# Mutating a nanobody against a bacterial oxidoreductase

The starting design was a 120-residue nanobody modelled against a bacterial oxidoreductase molybdopterin-binding domain-containing protein. It sat across a patch of target loops and neighbouring helices, making contact through all three CDRs.

Target sequence: MKEIISPINFREDRLPPGQHWVDKLIVLDIAGPPPVDLSRYRFRIFGEVEEPAVLLWDDILDLEKVKLTADFHCVTRWSAKDVQWEGFHVNEIKKLVKINHDVKAVMIHSLDGYTTNIPIEYFFDEDVIFAYKLFGKPLPADHGFPLRLVVPKLYAWKSAKFVSGVEFLKEDIPGFWEQRGYHMRGEPWKEERYS

Starting nanobody: ELQLVESGGGLVQAGGSLTVSCAASGDLSNIRYMGWSRQAPGKERELVAEIFKNGFLHYADTVKGRFTISRDNAKNTLYLQMNSLKPEDTAMYYCAALKVENGYGAARHWGQGTQVTVSG

Folding the sequences together gives this model.
Amino acid sequence: MKEIISPINFREDRLPPGQHWVDKLIVLDIAGPPPVDLSRYRFRIFGEVEEPAVLLWDDILDLEKVKLTADFHCVTRWSAKDVQWEGFHVNEIKKLVKINHDVKAVMIHSLDGYTTNIPIEYFFDEDVIFAYKLFGKPLPADHGFPLRLVVPKLYAWKSAKFVSGVEFLKEDIPGFWEQRGYHMRGEPWKEERYS
Amino acid sequence: ELQLVESGGGLVQAGGSLTVSCAASGDLSNIRYMGWSRQAPGKERELVAEIFKNGFLHYADTVKGRFTISRDNAKNTLYLQMNSLKPEDTAMYYCAALKVENGYGAARHWGQGTQVTVSG
């Protein structure tokens, strides 16, 4: 099993400006976890791709497994060290579909209707995975069961819970929180919290 | 089959107040949030206000401080109290709900709208 330690863990300024370390991931819910039936689960890959794909849950589990260790930085000023995830690397998507060359961003879609946009260079990065395990155990509902995107280089709202799909976009357009005043990118070391 | 029915629109003078209502009926399960959007002639629909399942509120900057969203859970009714109305608030006002369908994802449900016209 491939193991990745995010390069953000080795930054000289490991703790971003305005953050403090906490001992465990904090849960902030506006509506709580949605109901999930894995027999009906679909992971959709669509948008600016030649042939869209749909994966069932068993197809997700058959993808090449990866472990990721990365710090986790929330826009509400807390950070957790060395969070351990297991899932599949975003590059597995490149094996499944041919992505158009003029793509600038992705929109991440979630089972609860949540969306967030990510610039393509921040999405296809060495330390970005879709996770179904947290600290060696199945992902808890509070932390995004069944599947969570993990983007260590961006604030945690970009690490979407309950992921149901990835849409490839010609233009970077705002998702849920970005439409509501949050920064389009969300880089912690630049303190990109709000627009 | 969730149904949303708006009411309370009308003509009001600039600086005046108006309350619009949205009655929800049918299948009310798995609603994540409800809110109001508006569409003026020749413009795109824009978000006005939302109330989330946990009670959190969001307002567009253009209405913050003037509009108040609230919910009566006993009546399954959403309200938008609009104060200090401006001609720029003239629009069709739509009630919306985001509803999750057993792992199929989420869909936004819309009402038919109620017209608010601010003169003067």
């Amino acid at each position: 099993m491939k193991e990745i330690i995010s390069p953000i863990n080795f930054r000289e300024d490991r703790l971003p400006p305005g953050q403090h370390w906490v001992d465990k991931l904090i849960v902030l819910d506006i509506a709580g976890p949605p109901p999930v039936d894995l027999s009906r689960y679909r992971f959709r890959i669509f948008g600016e791709v030649e042939e869209p794909a749909v994966l069932l849950w068993d197809d997700i589990l058959d993808l090449e497994k990866v472990k990721l260790t990365a710090d986790f930085h929330c826009v509400t000023r807390w950070s957790a060290k060395d969070v351990q995830w297991e899932g599949f690397h975003v590059n597995e998507i490149k094996k499944l579909v041919k992505i158009n060359h003029d793509v600038k961003a992705v929109m991440i879609h979630s089972l609860d209707g949540y969306t967030t946009n990510i610039p393509i260079e921040y999405f296809f990065d060495e330390d970005v995975i879709f996770a179904y395990k947290l600290f060696g155990k199945p992902l808890p509902a509070d932390h995004g069961f069944p599947l969570r995107l993990v983007v260590p280089k961006l604030y945690a709202w970009k690490s979407a819970k309950f992921v149901s799909g990835v849409e490839f976009l010609k233009e970077d357009i705002p998702g849920f929180w970005e439409q509501r005043g949050y920064h389009m990118r969300g880089e912690p070391w630049k303190e990109e919290r709000y627009s | 089959e969730l149904q949303l029915v708006e009411s309370g629109g009308g003509l009001v003078q600039a600086g005046g107040s108006l309350t619009v209502s949205c009655a929800a009926s049918g299948d009310l399960s798995n609603i994540r949030y409800m809110g109001w959007s508006r569409q003026a002639p020749g413009k795109e629909r824009e978000l006005v206000a939302e109330i989330f399942k946990n009670g959190f509120l969001h307002y567009a900057d253009t209405v913050k401080g003037r509009f108040t969203i609230s919910r009566d859970n006993a009546k399954n009714t959403l309200y938008l109290q609009m104060n200090s109305l401006k001609p720029e608030d003239t629009a069709m006002y739509y009630c919306a709900a985001l509803k999750v369908e057993n792992g199929y994802g989420a869909a936004r449900h819309w009402g038919q709208g109620t017209q608010v016209t601010v003169s003067g």

Residues are numbered sequentially along each chain, without an antibody scheme. In CDR1, R32 formed a salt bridge with target D112, and Y33 lay against target F176. In CDR2, F52, K53 and N54 met the target loop running from D29 to A31, while E50 and H58 joined framework residue L47 around target R180. CDR3 placed L98, V100 and Y104 against target G113, D112 and R40, respectively.

All structures and outcomes here were computed rather than measured, so experiments might tell a different story. Each variant was made from the running best and compared with it.

## N102→D

Predicted affinity was higher with N102→D in CDR3, and this variant became the running best. The asparagine had grazed target D37, whereas the aspartate made light contact with target R40. Binder K53 also gained a backbone-to-backbone hydrogen bond with target I30. A negative charge near an arginine plausibly helped, though the direct contact was tenuous.

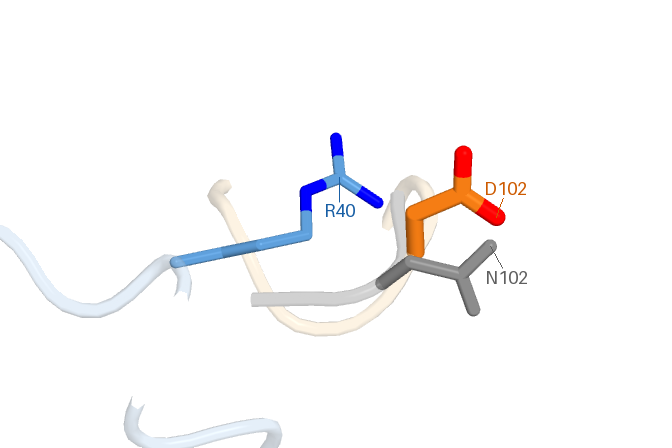
N102→D beside target R40, with the old side chain gray, the new one orange and the target blue. Here and below, any dashes link polar atoms that lie close in one sampled model; a bond that most other predictions lack is treated as absent in the text.

## E50→D

Shortening the CDR2 acid with E50→D was computed to be unfavorable. Both residues formed a salt bridge with target R180, so the contacts alone did not explain the loss. Aspartate is one carbon shorter and may have reached the arginine with poorer geometry.

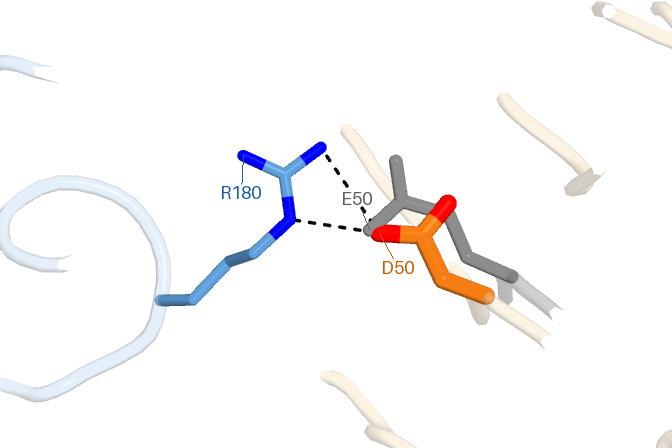
E50→D next to target R180.

## E50→Y

E50→Y was strongly disfavored by the calculation. The variant could not be placed on the target with confidence, leaving its contacts unknown. Tyrosine is bulky and neutral, and the likely cost was the salt bridge to target R180. E50 stayed.

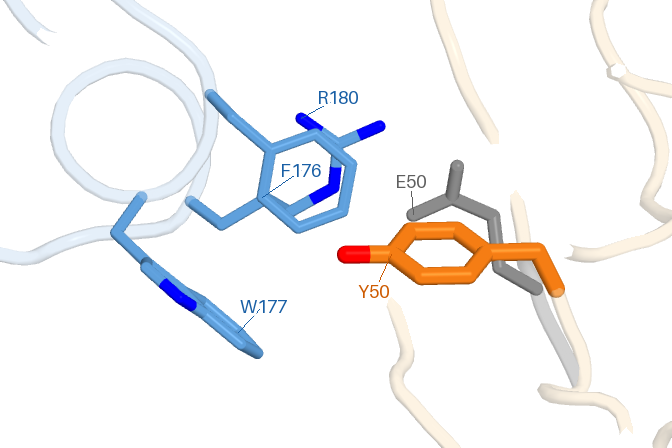
E50→Y laid onto the earlier design's pose, with target F176, W177 and R180.

## H58→F

The CDR2 mutation H58→F outperformed the running best in silico and was carried forward alongside D102. Both rings rested against target R180, but phenylalanine's less polar face may be a better partner for an arginine. Elsewhere, binder V100 gained contact with target P35 and binder Y104 formed a hydrogen bond to target R40, while binder R32 lost contact with target P34.

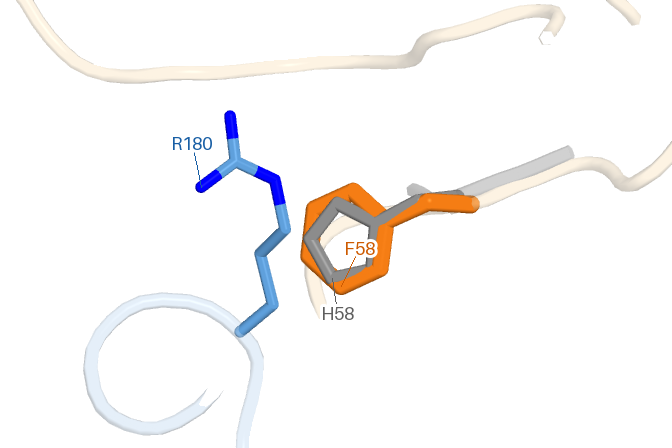
H58→F alongside target R180.

## N54→I

Predicted affinity was much lower with N54→I in CDR2. The asparagine had hydrogen-bonded to the backbone of target D29, and its own backbone had paired with that of target I30. Isoleucine still touched I30 but made neither bond, suggesting that this loop needs a polar partner more than extra hydrophobic surface. Binder R32 also regained target P34, and binder V100 lost target P35.

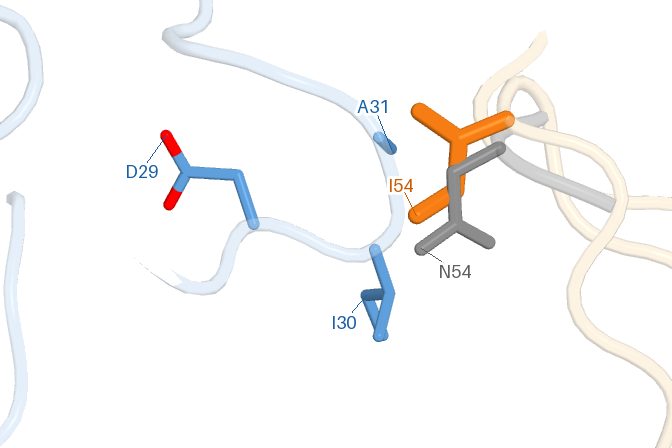
N54→I with target D29, I30 and A31.

## F58→Y

The predicted effect of F58→Y was about neutral, so F58 remained. Tyrosine lay against target R180 as phenylalanine had, although binder V100 lost its contact with target P35. The shared ring appeared to matter more than the added hydroxyl.

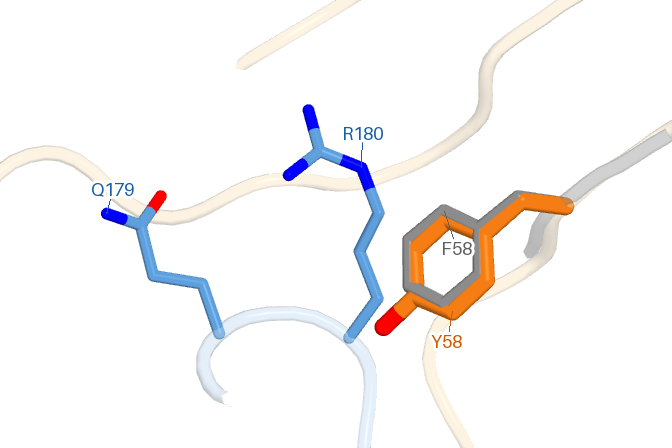
F58→Y near target Q179 and R180.

## N54→W

N54→W underperformed in silico by a wide margin, and no reliable binding arrangement emerged. A large indole probably could not reproduce asparagine's close hydrogen bonding with the backbone of target D29 and I30. That reading also fits the isoleucine result.

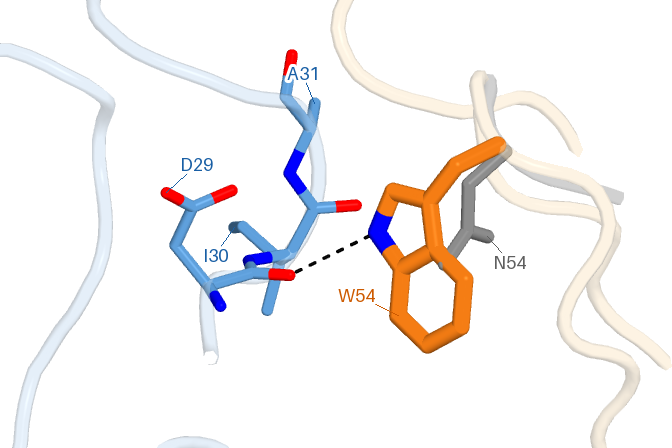
N54→W with target D29, I30 and A31.

## R32→H

In CDR1, R32→H had a large negative predicted effect. Arginine had done several jobs, packing against target A31 and D112, hydrogen-bonding to the backbone of target G32 and forming a salt bridge with D112. The variant's placement was uncertain, but histidine, being shorter and mostly uncharged, seems poorly equipped to take over that work.

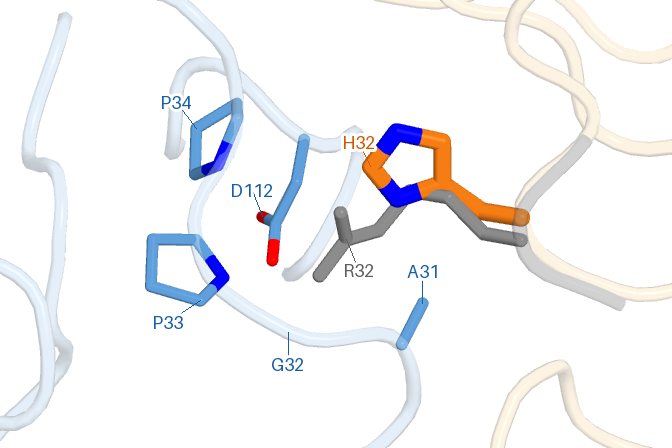
Binder R32→H with target A31, G32, P33, P34 and D112.

## A106→L

The calculation heavily disfavored A106→L in CDR3. In the running best, alanine's methyl group sat against target D112, while the leucine variant gave no trustworthy pose. There may be too little room for a larger hydrophobic group beside this aspartate, which was also the partner of binder R32.

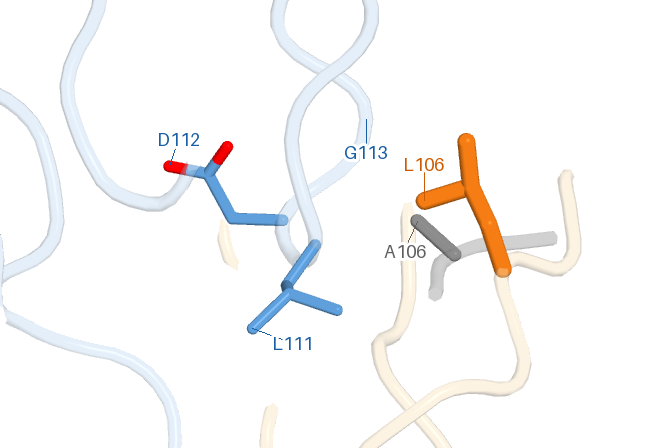
A106→L beside target L111, D112 and G113.

## Y33→L

Y33→L in CDR1 was computed to be favorable and joined D102 and F58 in the running best. Leucine packed against target F176, just as tyrosine had, so the contacts offered no clear explanation. A smaller, fully nonpolar side chain may simply have fitted that ring more comfortably.

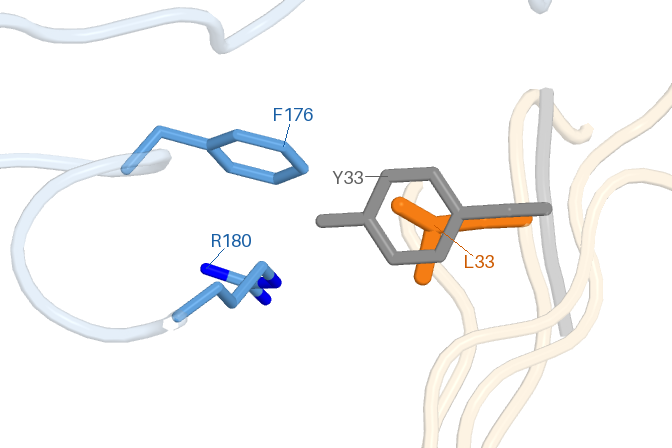
Y33→L with target F176 and R180.

## F52→W

Enlarging a CDR2 ring with F52→W left predicted affinity far lower. Phenylalanine had touched target I30, F176 and W177, and tryptophan kept the first two but exchanged W177 for A31. Binder K53 lost its own contact with A31, and binder N54 traded its backbone-to-backbone bond with I30 for a different hydrogen bond to that backbone. The extra bulk seems to have disturbed the fit of its neighbours.

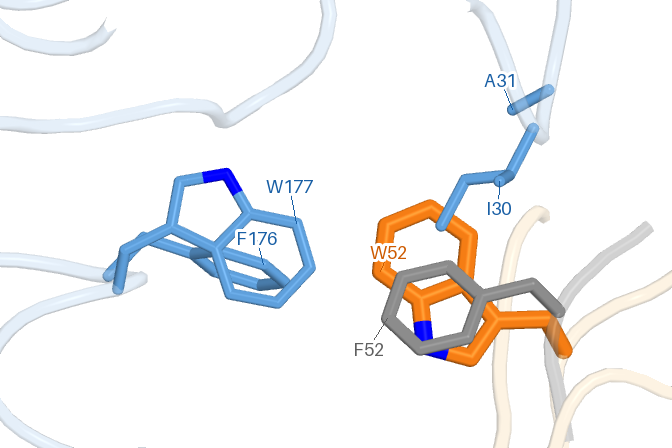
F52→W among target I30, A31, F176 and W177.

## F58→E

F58→E was computed to be highly unfavorable, and the complex could not be modelled confidently. An acid might look like a natural match for target R180, but that arginine already paired with binder E50. Together with the histidine and tyrosine results, this suggested that position 58 contributed through a flat aromatic surface that a second charge could not replace.

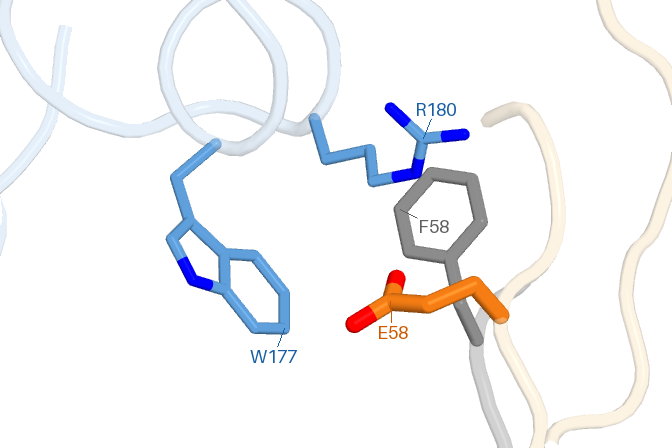
F58→E near target W177 and R180.

## R32→I

The R32→I variant greatly underperformed the running best in silico. Its position on the target was unresolved. Isoleucine's side chain can supply neither the salt bridge to target D112 nor the hydrogen bond to target G32, which probably accounted for the drop.

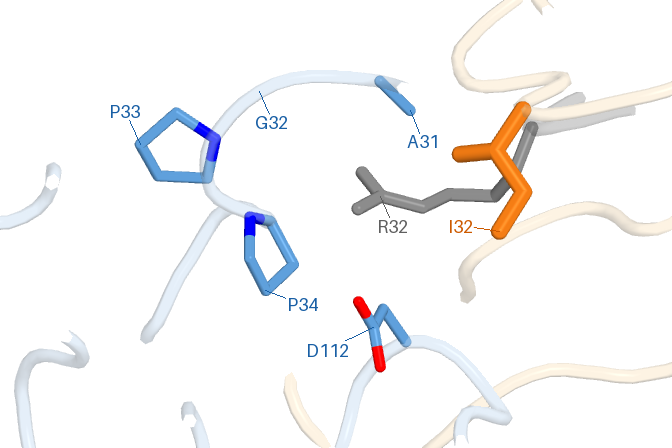
Binder R32→I with target A31, G32, P33, P34 and D112.

## G103→V

Predicted affinity was essentially unchanged by G103→V in CDR3, and glycine was retained. It had only brushed target P35, V36 and L111, while valine settled against target R40. The position apparently had room for a side chain, but the new contact brought no clear benefit.

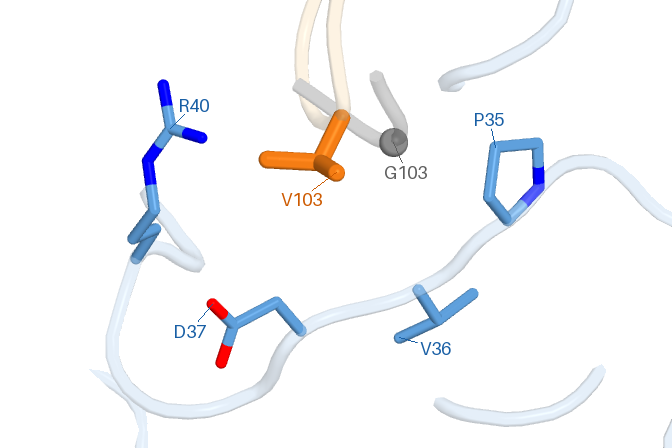
G103→V with target P35, V36, D37 and R40.

## L98→Y

The predicted effect of L98→Y in CDR3 was strongly negative. Both side chains lay against target G113, so the contacts did not reveal the cause. Glycine lets a partner approach the backbone closely, and a longer, more rigid tyrosine may have suited that spot poorly.

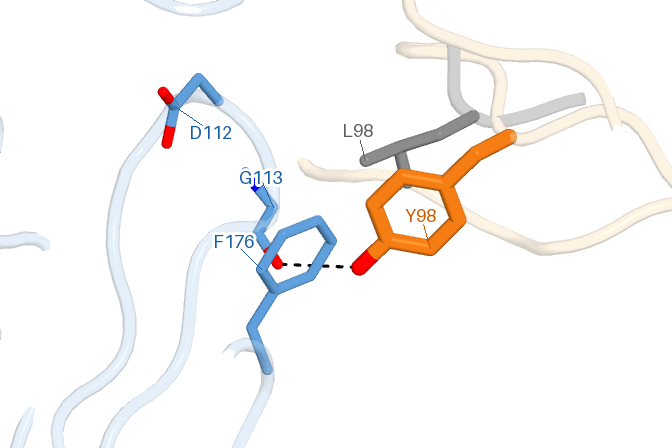
L98→Y with target D112, G113 and F176.

## F58→Y alongside L33

Tried again with L33 now in the binder, F58→Y was neither favored nor disfavored by the calculation, and F58 was kept. Either ring packed against target R180, and this time no other contacts changed. The hydroxyl again looked tolerated but unnecessary.

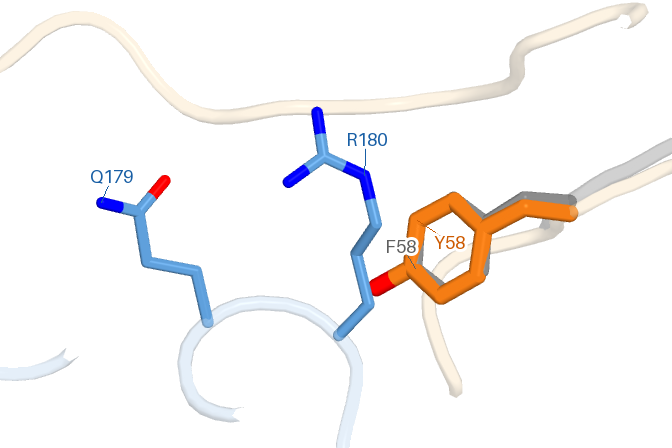
F58→Y beside target Q179 and R180.

## R32→V

Predicted affinity was far lower with R32→V. Valine kept the contact with target A31 but no longer engaged target G32 or D112. The losses spread further: binder N54 gave up its packing and backbone pairing with target I30, and binder A106 parted from target D112. The arginine may therefore have helped seat the other CDRs as well as its own.

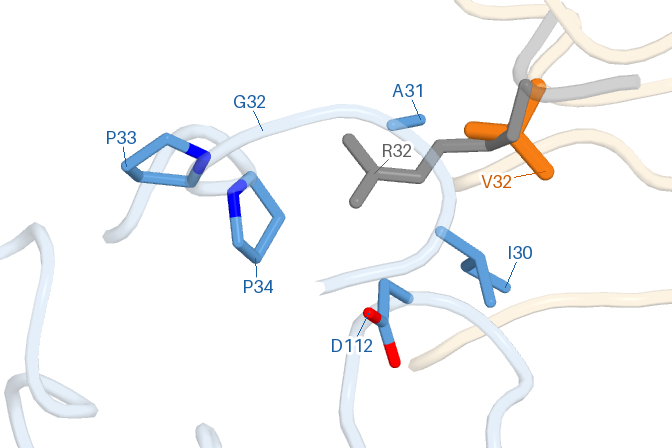
Binder R32→V with target I30, A31, G32, P33, P34 and D112.

## The final design: Y33→L/H58→F/N102→D

The best design overall carried Y33→L/H58→F/N102→D. Its predicted affinity was far higher than that of the starting nanobody, and its interface was modelled with moderate confidence.

Final nanobody: ELQLVESGGGLVQAGGSLTVSCAASGDLSNIRLMGWSRQAPGKERELVAEIFKNGFLFYADTVKGRFTISRDNAKNTLYLQMNSLKPEDTAMYYCAALKVEDGYGAARHWGQGTQVTVSG

In this model, binder D102 formed a salt bridge with target R40, supporting the idea that its charge was useful. Binder F56 rested on target W177. One possible liability was binder R108, whose positive charge lay close to target R180.

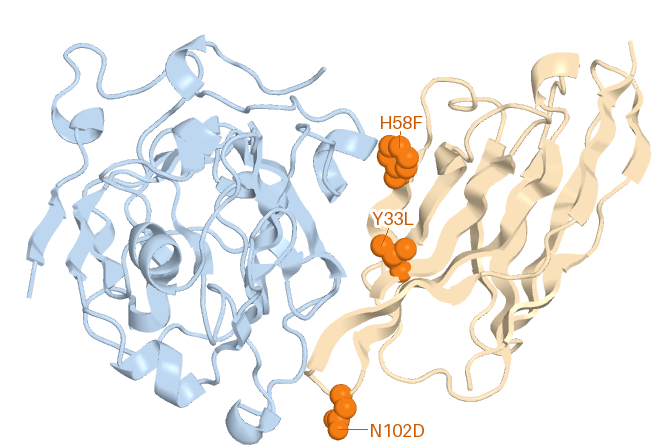
The final complex, with the target pale blue, the binder pale orange and the mutated side chains L33, F58 and D102 as orange spheres.

## What this target wants from a binder

The predictions favored complementary charges at three sites: binder R32 for target D112, binder E50 for target R180 and binder D102 for target R40. Reach seemed to matter as well, since every shorter replacement for R32 was strongly disfavored and even aspartate fell short of E50. The exposed backbone of target D29 and I30 was best served by the small, hydrogen-bonding N54.

Around these polar anchors, the calculations preferred closely fitted packing. That meant phenylalanine or tyrosine at binder position 58 against target R180, leucine at 33 against target F176, and phenylalanine at 52 against target I30, F176 and W177. Binder position 103 accepted either glycine or valine.

The predictions argued against extra bulk at binder positions 52, 98 and 106, hydrophobic replacements at 32, 50 and 54, and an acid in place of the ring at 58.